Target: DUF4783 domain-containing protein from a Bacteroidota bacterium.

Target sequence: MIIFYLAPGDKIKFYMGRVIKYLGVAILLGYGVSIWAEDGLPVLPGEVISAMKSGNASLLARYFNSSIELEIMGKDAIYSKSQAEMIMKDFFSKNSPVNFTVRFEGGPENARYAVGTLATSRGNYRVNILIKDNLIHQLRIDRE

Starting nanobody, numbered sequentially along its chain: EVQLVESGGGLVQAGGSLRLSCVASGIDSRLFVMAWYRQPPGNERDWVATIANRFLVYADSVKGRFTVSRDNAKNTLYLQMNSLEPEDTATYYCWDFQYVIWGQGTLVTVSS

All structures and binding outcomes here are computed predictions, not laboratory measurements.

## Candidate 1

Q: In the starting binder's CDR3, Phe97 packs against the target's Phe104 and Tyr113, and Val100 against Phe104. Is predicted binding preserved with Phe97Ala + Val100Arg?

A: Preserved and improved, so this design becomes the incumbent, the best so far. Ala97 still touches the target's Tyr113, and Arg100 lies against Phe104. The binder's Thr50 gains contact with target Ala111, while its Phe32 leaves target Gln138. Arginine may suit an aromatic neighbor, but neither replacement can be credited alone.

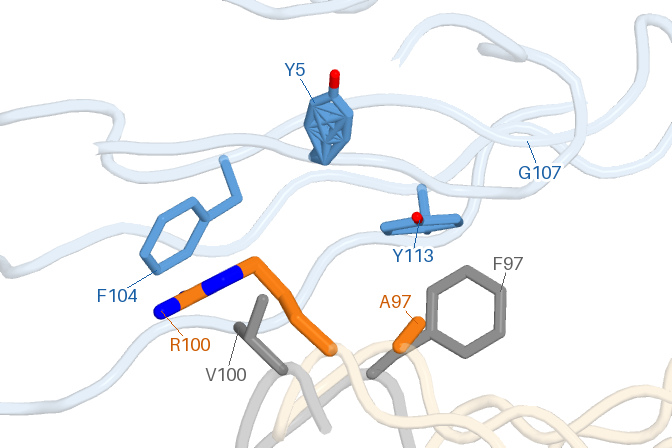
Phe97Ala + Val100Arg near the target's Phe104 and Tyr113, with old side chains in gray, new ones in orange and target residues in blue. These views use one predicted model apiece and draw its polar contacts as dashes; the description keeps to bonds found in a majority of the models.

## Candidate 2

Q: The binder's Leu31, in CDR1, makes a backbone hydrogen bond to the target's Arg140, and Arg100 packs on target Phe104. Is predicted binding lost with Leu31Gly + Arg100Lys?

A: Yes, it declines, and the incumbent stays. Lys100 keeps the packing, but Gly31 only grazes the target. The binder's Ser29 loses a hydrogen bond to target Arg126, and its Arg30 a salt bridge to target Glu71. Glycine may loosen CDR1, though lysine could share the blame.

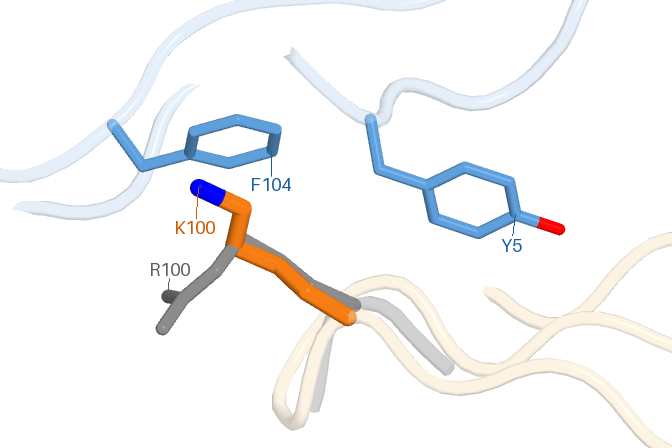
Arg100Lys beside the target's Tyr5 and Phe104.

## Candidate 3

Q: The binder's Leu31 holds the target's Arg140 through its backbone. Does Leu31Pro raise, lower or preserve predicted binding?

A: It raises it, and Pro31 joins the incumbent. The backbone hydrogen bond survives, although the binder's Ser29 and Gln98 lose hydrogen bonds to target Arg126. No added contact explains the gain. Proline restricts backbone motion and may hold CDR1 in a shape that fits.

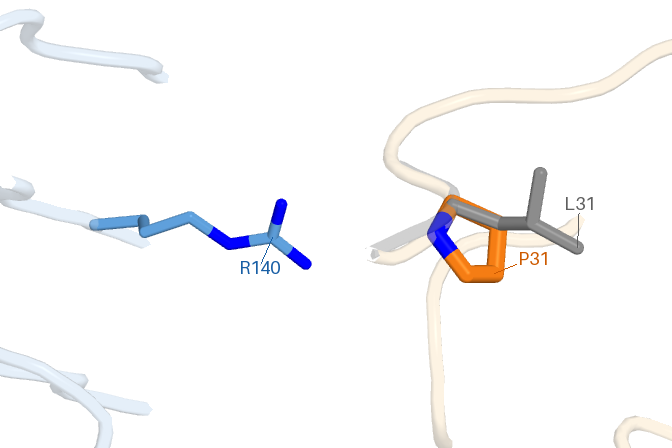
Leu31Pro beside the target's Arg140.

## Candidate 4

Q: In the binder's CDR2, Arg54 forms salt bridges with the target's Glu69 and Asp76 and packs on Ile78. Is predicted binding preserved with Arg54Leu?

A: No, it falls sharply, and Arg54 stays. Leu54 keeps only the Ile78 contact, and the binder shifts position. Its Phe32 and Val33 now meet target Leu130, while its Ala52 loses a backbone hydrogen bond to target Gln138. A greasy side chain may sit poorly beside these acidic residues.

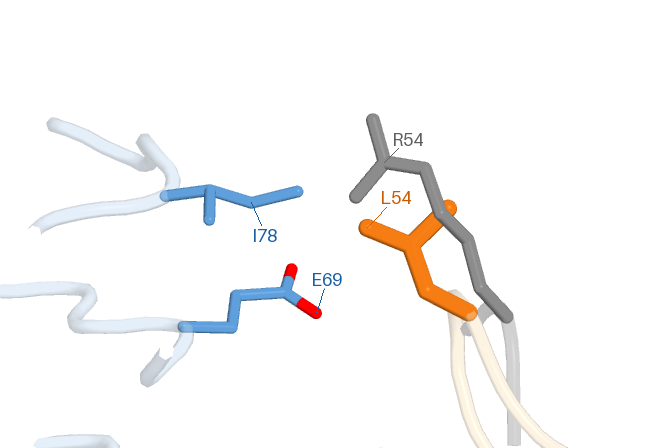
Arg54Leu near the target's Glu69 and Ile78, with the old binder laid onto the new pose.

## Candidate 5

Q: The binder's Arg54 pairs with the target's Glu69 and Asp76 and rests on Ile78. Is predicted binding lost with Arg54Ser?

A: No, it is essentially preserved, and the incumbent stays. Ser54 makes no lasting contact with the target, so the salt bridges appear dispensable. Leucine's failure therefore probably came from its own hydrophobic bulk more than from the missing charge.

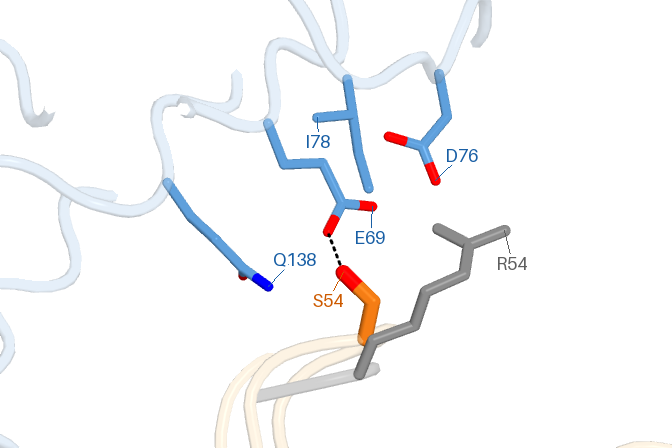
Arg54Ser near the target's Glu69, Asp76 and Ile78.

## Candidate 6

Q: Phe55, in the binder's CDR2, packs against the target's Leu130, Lys132 and His137. Does Phe55Leu raise, lower or preserve predicted binding?

A: It lowers it, so Phe55 stays. Leu55 still meets the target's Leu130 and Lys132 but no longer reaches His137, and new packing between the binder's Ala52 and Leu130 does not compensate. A broad, flat ring probably covers this patch better than a smaller, branched chain.

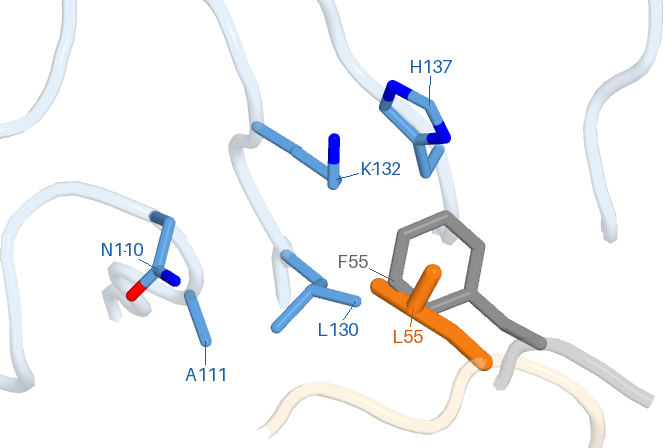
Phe55Leu near the target's Leu130, Lys132 and His137.

## Candidate 7

Q: The binder's Pro31 makes a backbone hydrogen bond to the target's Arg140. Is predicted binding preserved with Pro31Arg?

A: No, it is greatly reduced, and Pro31 stays. Arg31 keeps that bond and adds a salt bridge to target Glu71, but brings positive charge close to Arg140. The binder's Arg30 loses its own backbone bond to Arg140, and its Arg54 parts from target Glu69. Repulsion and a looser loop plausibly outweigh the new charge pair.

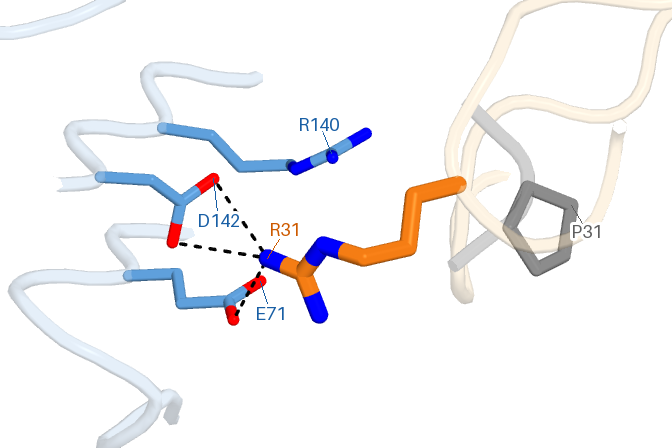
Pro31Arg near the target's Glu71, Arg140 and Asp142.

## Candidate 8

Q: The binder's Arg100 lies against the target's Phe104. Is predicted binding lost with Arg100Asn?

A: Yes, it declines, and Arg100 stays. Asn100 still touches Phe104, while the binder's Trp95 trades a hydrogen bond with target Tyr113 for packing. Arginine's length and flat, charged tip may suit the aromatic ring better than a short amide does.

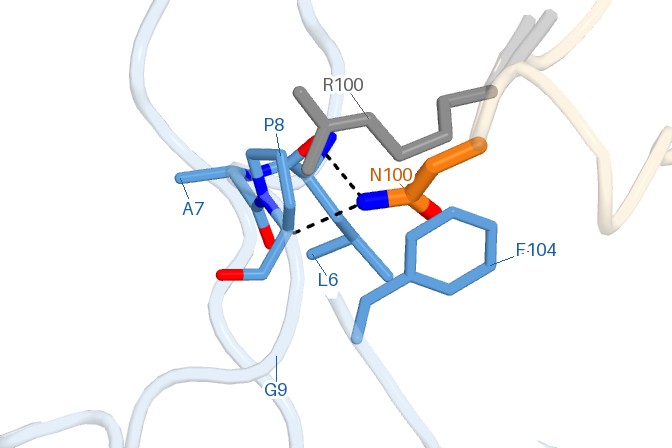
Arg100Asn near the target's Ala7, Pro8 and Phe104.

## Candidate 9

Q: Tyr58, in the binder's CDR2, only brushes the target's Asn110. Does Tyr58Gln raise, lower or preserve predicted binding?

A: It lowers it, so Tyr58 stays. Gln58 is just as marginal at the interface, and the contacts do not explain the decline. The tyrosine may help support the binder's own loop.

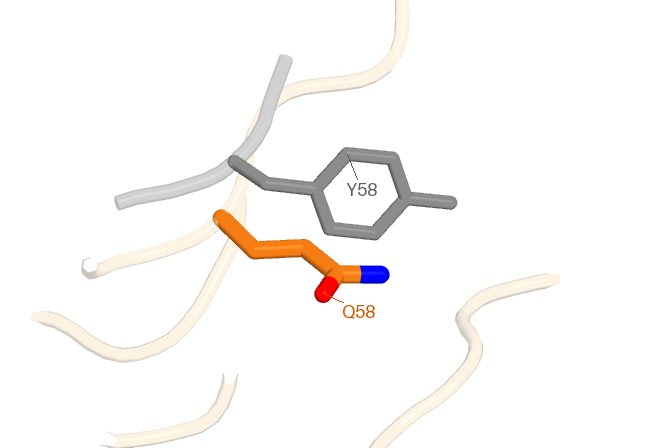
Tyr58Gln, with no target residue close enough to be drawn.

## Candidate 10

Q: Phe32, in the binder's CDR1, packs against the target's Tyr113, Val115, Asn128 and Ile129. Is predicted binding preserved with Phe32Arg?

A: No, it drops steeply, and the incumbent stays. The prediction cannot place this binder reliably, so no new contacts can be trusted. A charged side chain is probably ill suited to this largely nonpolar patch on the target's strands.

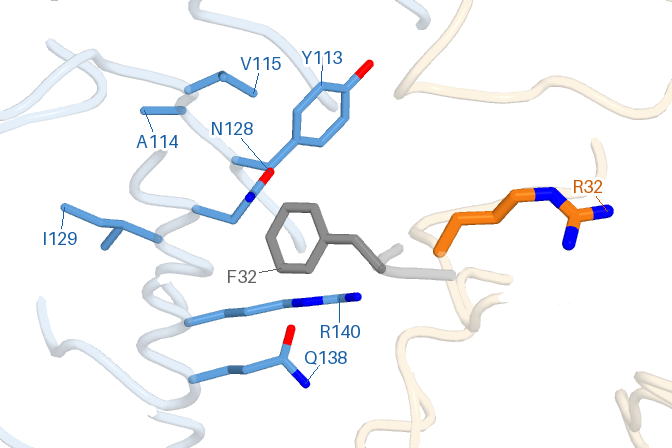
Phe32Arg near the target's Tyr113, Val115, Asn128 and Ile129.

## Candidate 11

Q: The binder's Phe32 rests on the target's Tyr113, Val115, Asn128 and Ile129. Is predicted binding lost with Phe32Val?

A: Yes, it declines severely, and Phe32 stays. Again no dependable binding arrangement emerges. Since valine is nonpolar, hydrophobic character alone seems insufficient, and the site probably needs the size or shape of the ring.

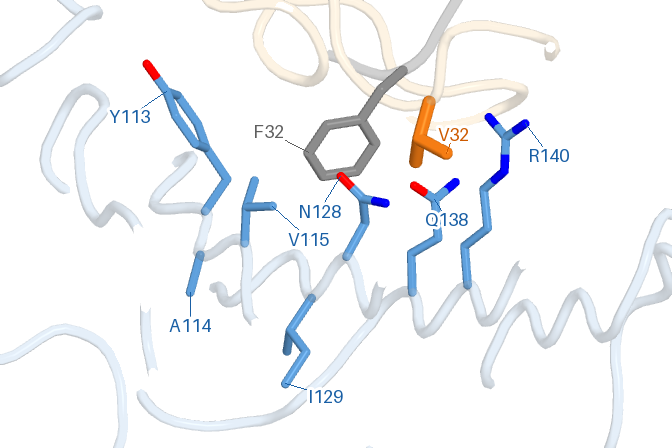
Phe32Val near the target's Tyr113, Val115, Asn128 and Ile129.

## Candidate 12

Q: The binder's Phe55 covers the target's Leu130, Lys132 and His137, and its Arg100 meets target Phe104. Does Phe55Ile + Arg100Val raise, lower or preserve predicted binding?

A: It lowers it greatly, and neither replacement is kept. Ile55 reaches only Leu130, Val100 still touches Phe104, and the binder's Arg54 loses its salt bridge to target Glu69. Smaller side chains have already fared worse at each position, so both may contribute, in unknown shares.

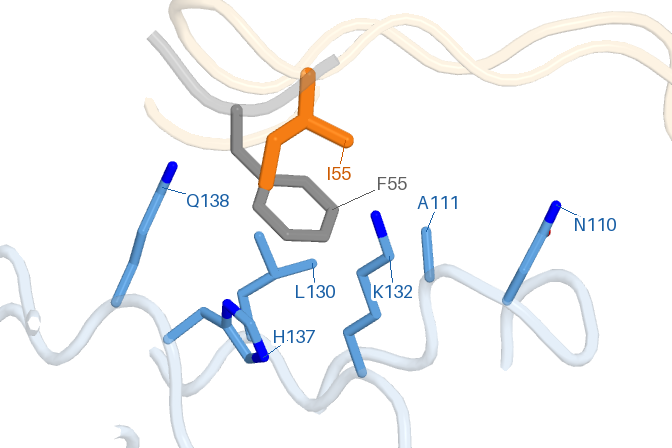
Phe55Ile near the target's Leu130, Lys132 and His137.

## Candidate 13

Q: The ring of the binder's Phe32 contacts the target's Tyr113, Val115, Asn128 and Ile129. Is predicted binding preserved with Phe32Leu?

A: No, it is much reduced, and Phe32 stays. Leu32 packs on the target's Asn128 and Arg140, abandoning Tyr113, Val115 and Ile129, and the binder's Pro31 loses its backbone bond to Arg140. Together with the arginine and valine results, this suggests that the aromatic ring anchors CDR1.

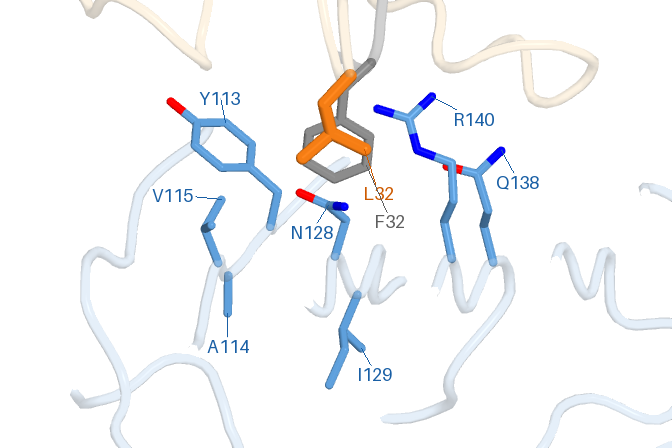
Phe32Leu near the target's Tyr113, Asn128 and Arg140.

## Candidate 14

Q: Val57, in the binder's CDR2, packs against Asn110 in a target loop. Is predicted binding lost with Val57Ile?

A: Yes, it declines, and Val57 stays. Ile57 touches the target's Ala111 as well as Asn110, so lost contact is not the explanation. The extra methyl group may crowd the loop, and touching more of the target need not mean fitting it better.

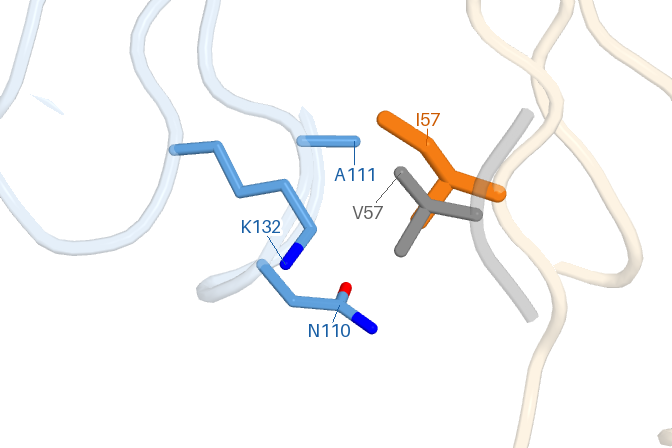
Val57Ile near the target's Asn110 and Ala111.

## Candidate 15

Q: Ser29, in the binder's CDR1, makes only glancing contact with the target's Arg126. Does Ser29Arg raise, lower or preserve predicted binding?

A: It raises it greatly, and Arg29 joins the incumbent. The new side chain packs against Arg126 even though both are positive. Arginines can stack their flat tips, and the target's nearby Glu144 might soften the repulsion, although no salt bridge to it appears.

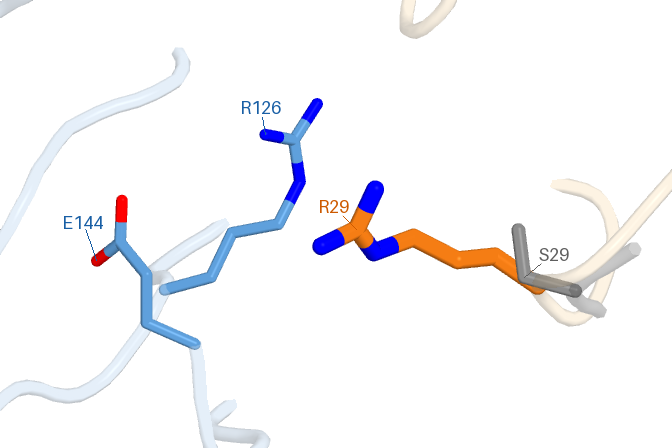
Ser29Arg near the target's Arg126 and Glu144.

## Candidate 16

Q: The binder's Arg30 forms salt bridges with the target's Glu71 and Asp142, and a backbone hydrogen bond with the like-charged Arg140. Its Gln98, in CDR3, hydrogen-bonds to target Asn128 and, through the backbone, Arg126. Is predicted binding preserved with Arg30Asp + Gln98Glu?

A: No, it falls sharply, and the incumbent stays. Asp30 keeps only the backbone bond, while Glu98 forms a salt bridge with Arg126. The binder shifts, its Arg29 leaving Arg126 and its Phe32 leaving target Tyr113. An acid facing Glu71 and Asp142 is a likely cause, but this pair does not isolate it.

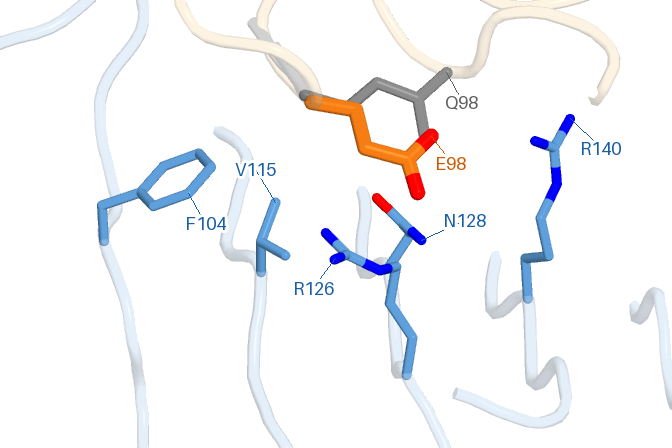
Gln98Glu near the target's Arg126 and Asn128.

## Candidate 17

Q: The binder's Val57 touches the target's Asn110, and its Gln98 hydrogen-bonds to target Arg126 and Asn128. Is predicted binding lost with Val57Ile + Gln98Glu?

A: Yes, it declines, and neither is kept. Glu98 pairs with Arg126 and retains the Asn128 bond. Ile57 reaches target Ala111, which the binder's Phe55 no longer touches. Val57Ile was unfavorable alone in an earlier incumbent, so glutamate's effect remains unclear. The milder loss here does cast suspicion on Asp30 in the previous candidate.

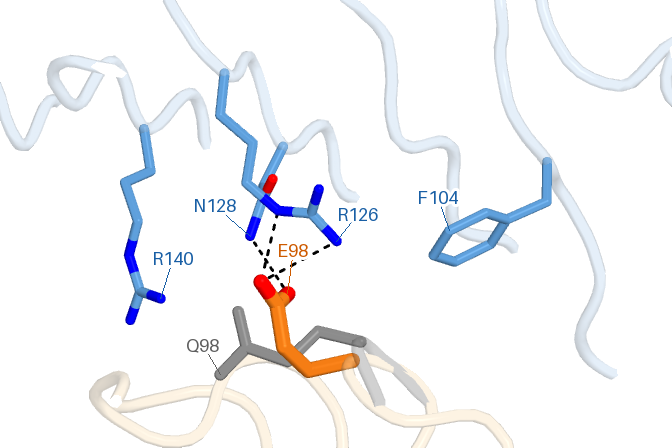
Gln98Glu beside the target's Phe104, Arg126 and Asn128.

## Candidate 18

Q: In the binder's CDR2, Asn53 packs on and hydrogen-bonds to the target's Glu69, and Val57 touches target Asn110. Does Asn53Gly + Val57Ile raise, lower or preserve predicted binding?

A: It lowers it greatly, and the incumbent stays. Gly53 scarcely reaches the target, and the binder's Ala52 loses its backbone bond to target Gln138. Ile57 again meets target Ala111 as the binder's Phe55 leaves it. Isoleucine alone cost less, so glycine probably adds harm by removing a hydrogen bond and loosening the loop.

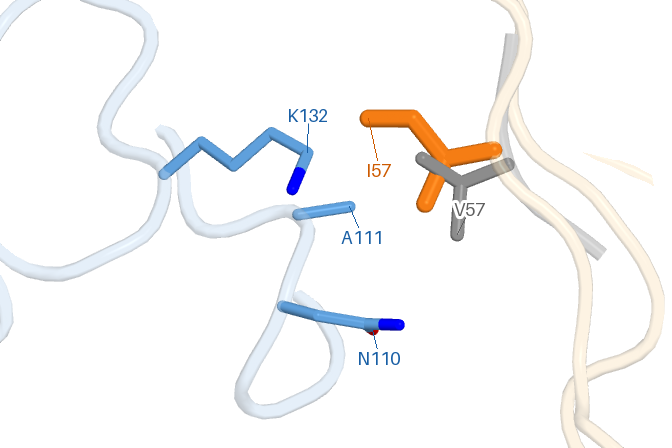
Val57Ile near the target's Asn110, Ala111 and Lys132.

## The final design and what the target favors

The best design overall is candidate 15, carrying Ser29Arg + Leu31Pro + Phe97Ala + Val100Arg. It has a confidently modelled interface and is predicted to bind far better than the starting nanobody.

Final sequence: EVQLVESGGGLVQAGGSLRLSCVASGIDRRPFVMAWYRQPPGNERDWVATIANRFLVYADSVKGRFTVSRDNAKNTLYLQMNSLEPEDTATYYCWDAQYRIWGQGTLVTVSS

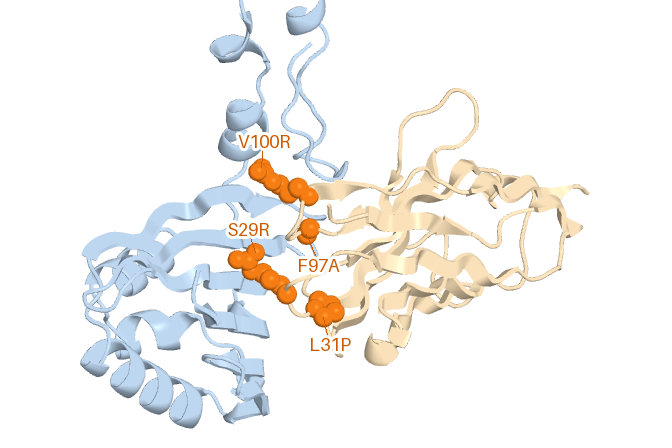
The whole final complex, with the target in pale blue, the binder in pale orange and side chains that differ from the start as orange spheres.

In the binder's CDR1, the predictions favor phenylalanine at 32 against the target's Tyr113, Asn128 and Ile129, and a rigid proline at 31 with its backbone bonded to target Arg140. They also favor arginine at 29 against target Arg126 and, less certainly, arginine at 30 facing target Glu71 and Asp142.

In CDR2, they favor phenylalanine at 55 over the target's Leu130 and Lys132, valine at 57, tyrosine at 58 and probably asparagine at 53 for target Glu69. Position 54 accepts arginine or serine. In CDR3, they favor arginine at 100 against target Phe104, alongside alanine at 97, which was never tested alone. The binder's Tyr37, Arg45, Trp95 and Trp102 also pack on the target's Leu6 to Pro8 stretch, but were never varied.

The predictions argue against nonaromatic side chains at binder positions 32 and 55, arginine at 31, leucine at 54 and extra bulk at 57. Glycine at 31 or 53 and aspartate at 30 are also suspect, though each appeared only in a pair. Charge alone is a poor guide here, since designs with new salt bridges lost predicted binding while an arginine packed against another arginine brought a large predicted gain.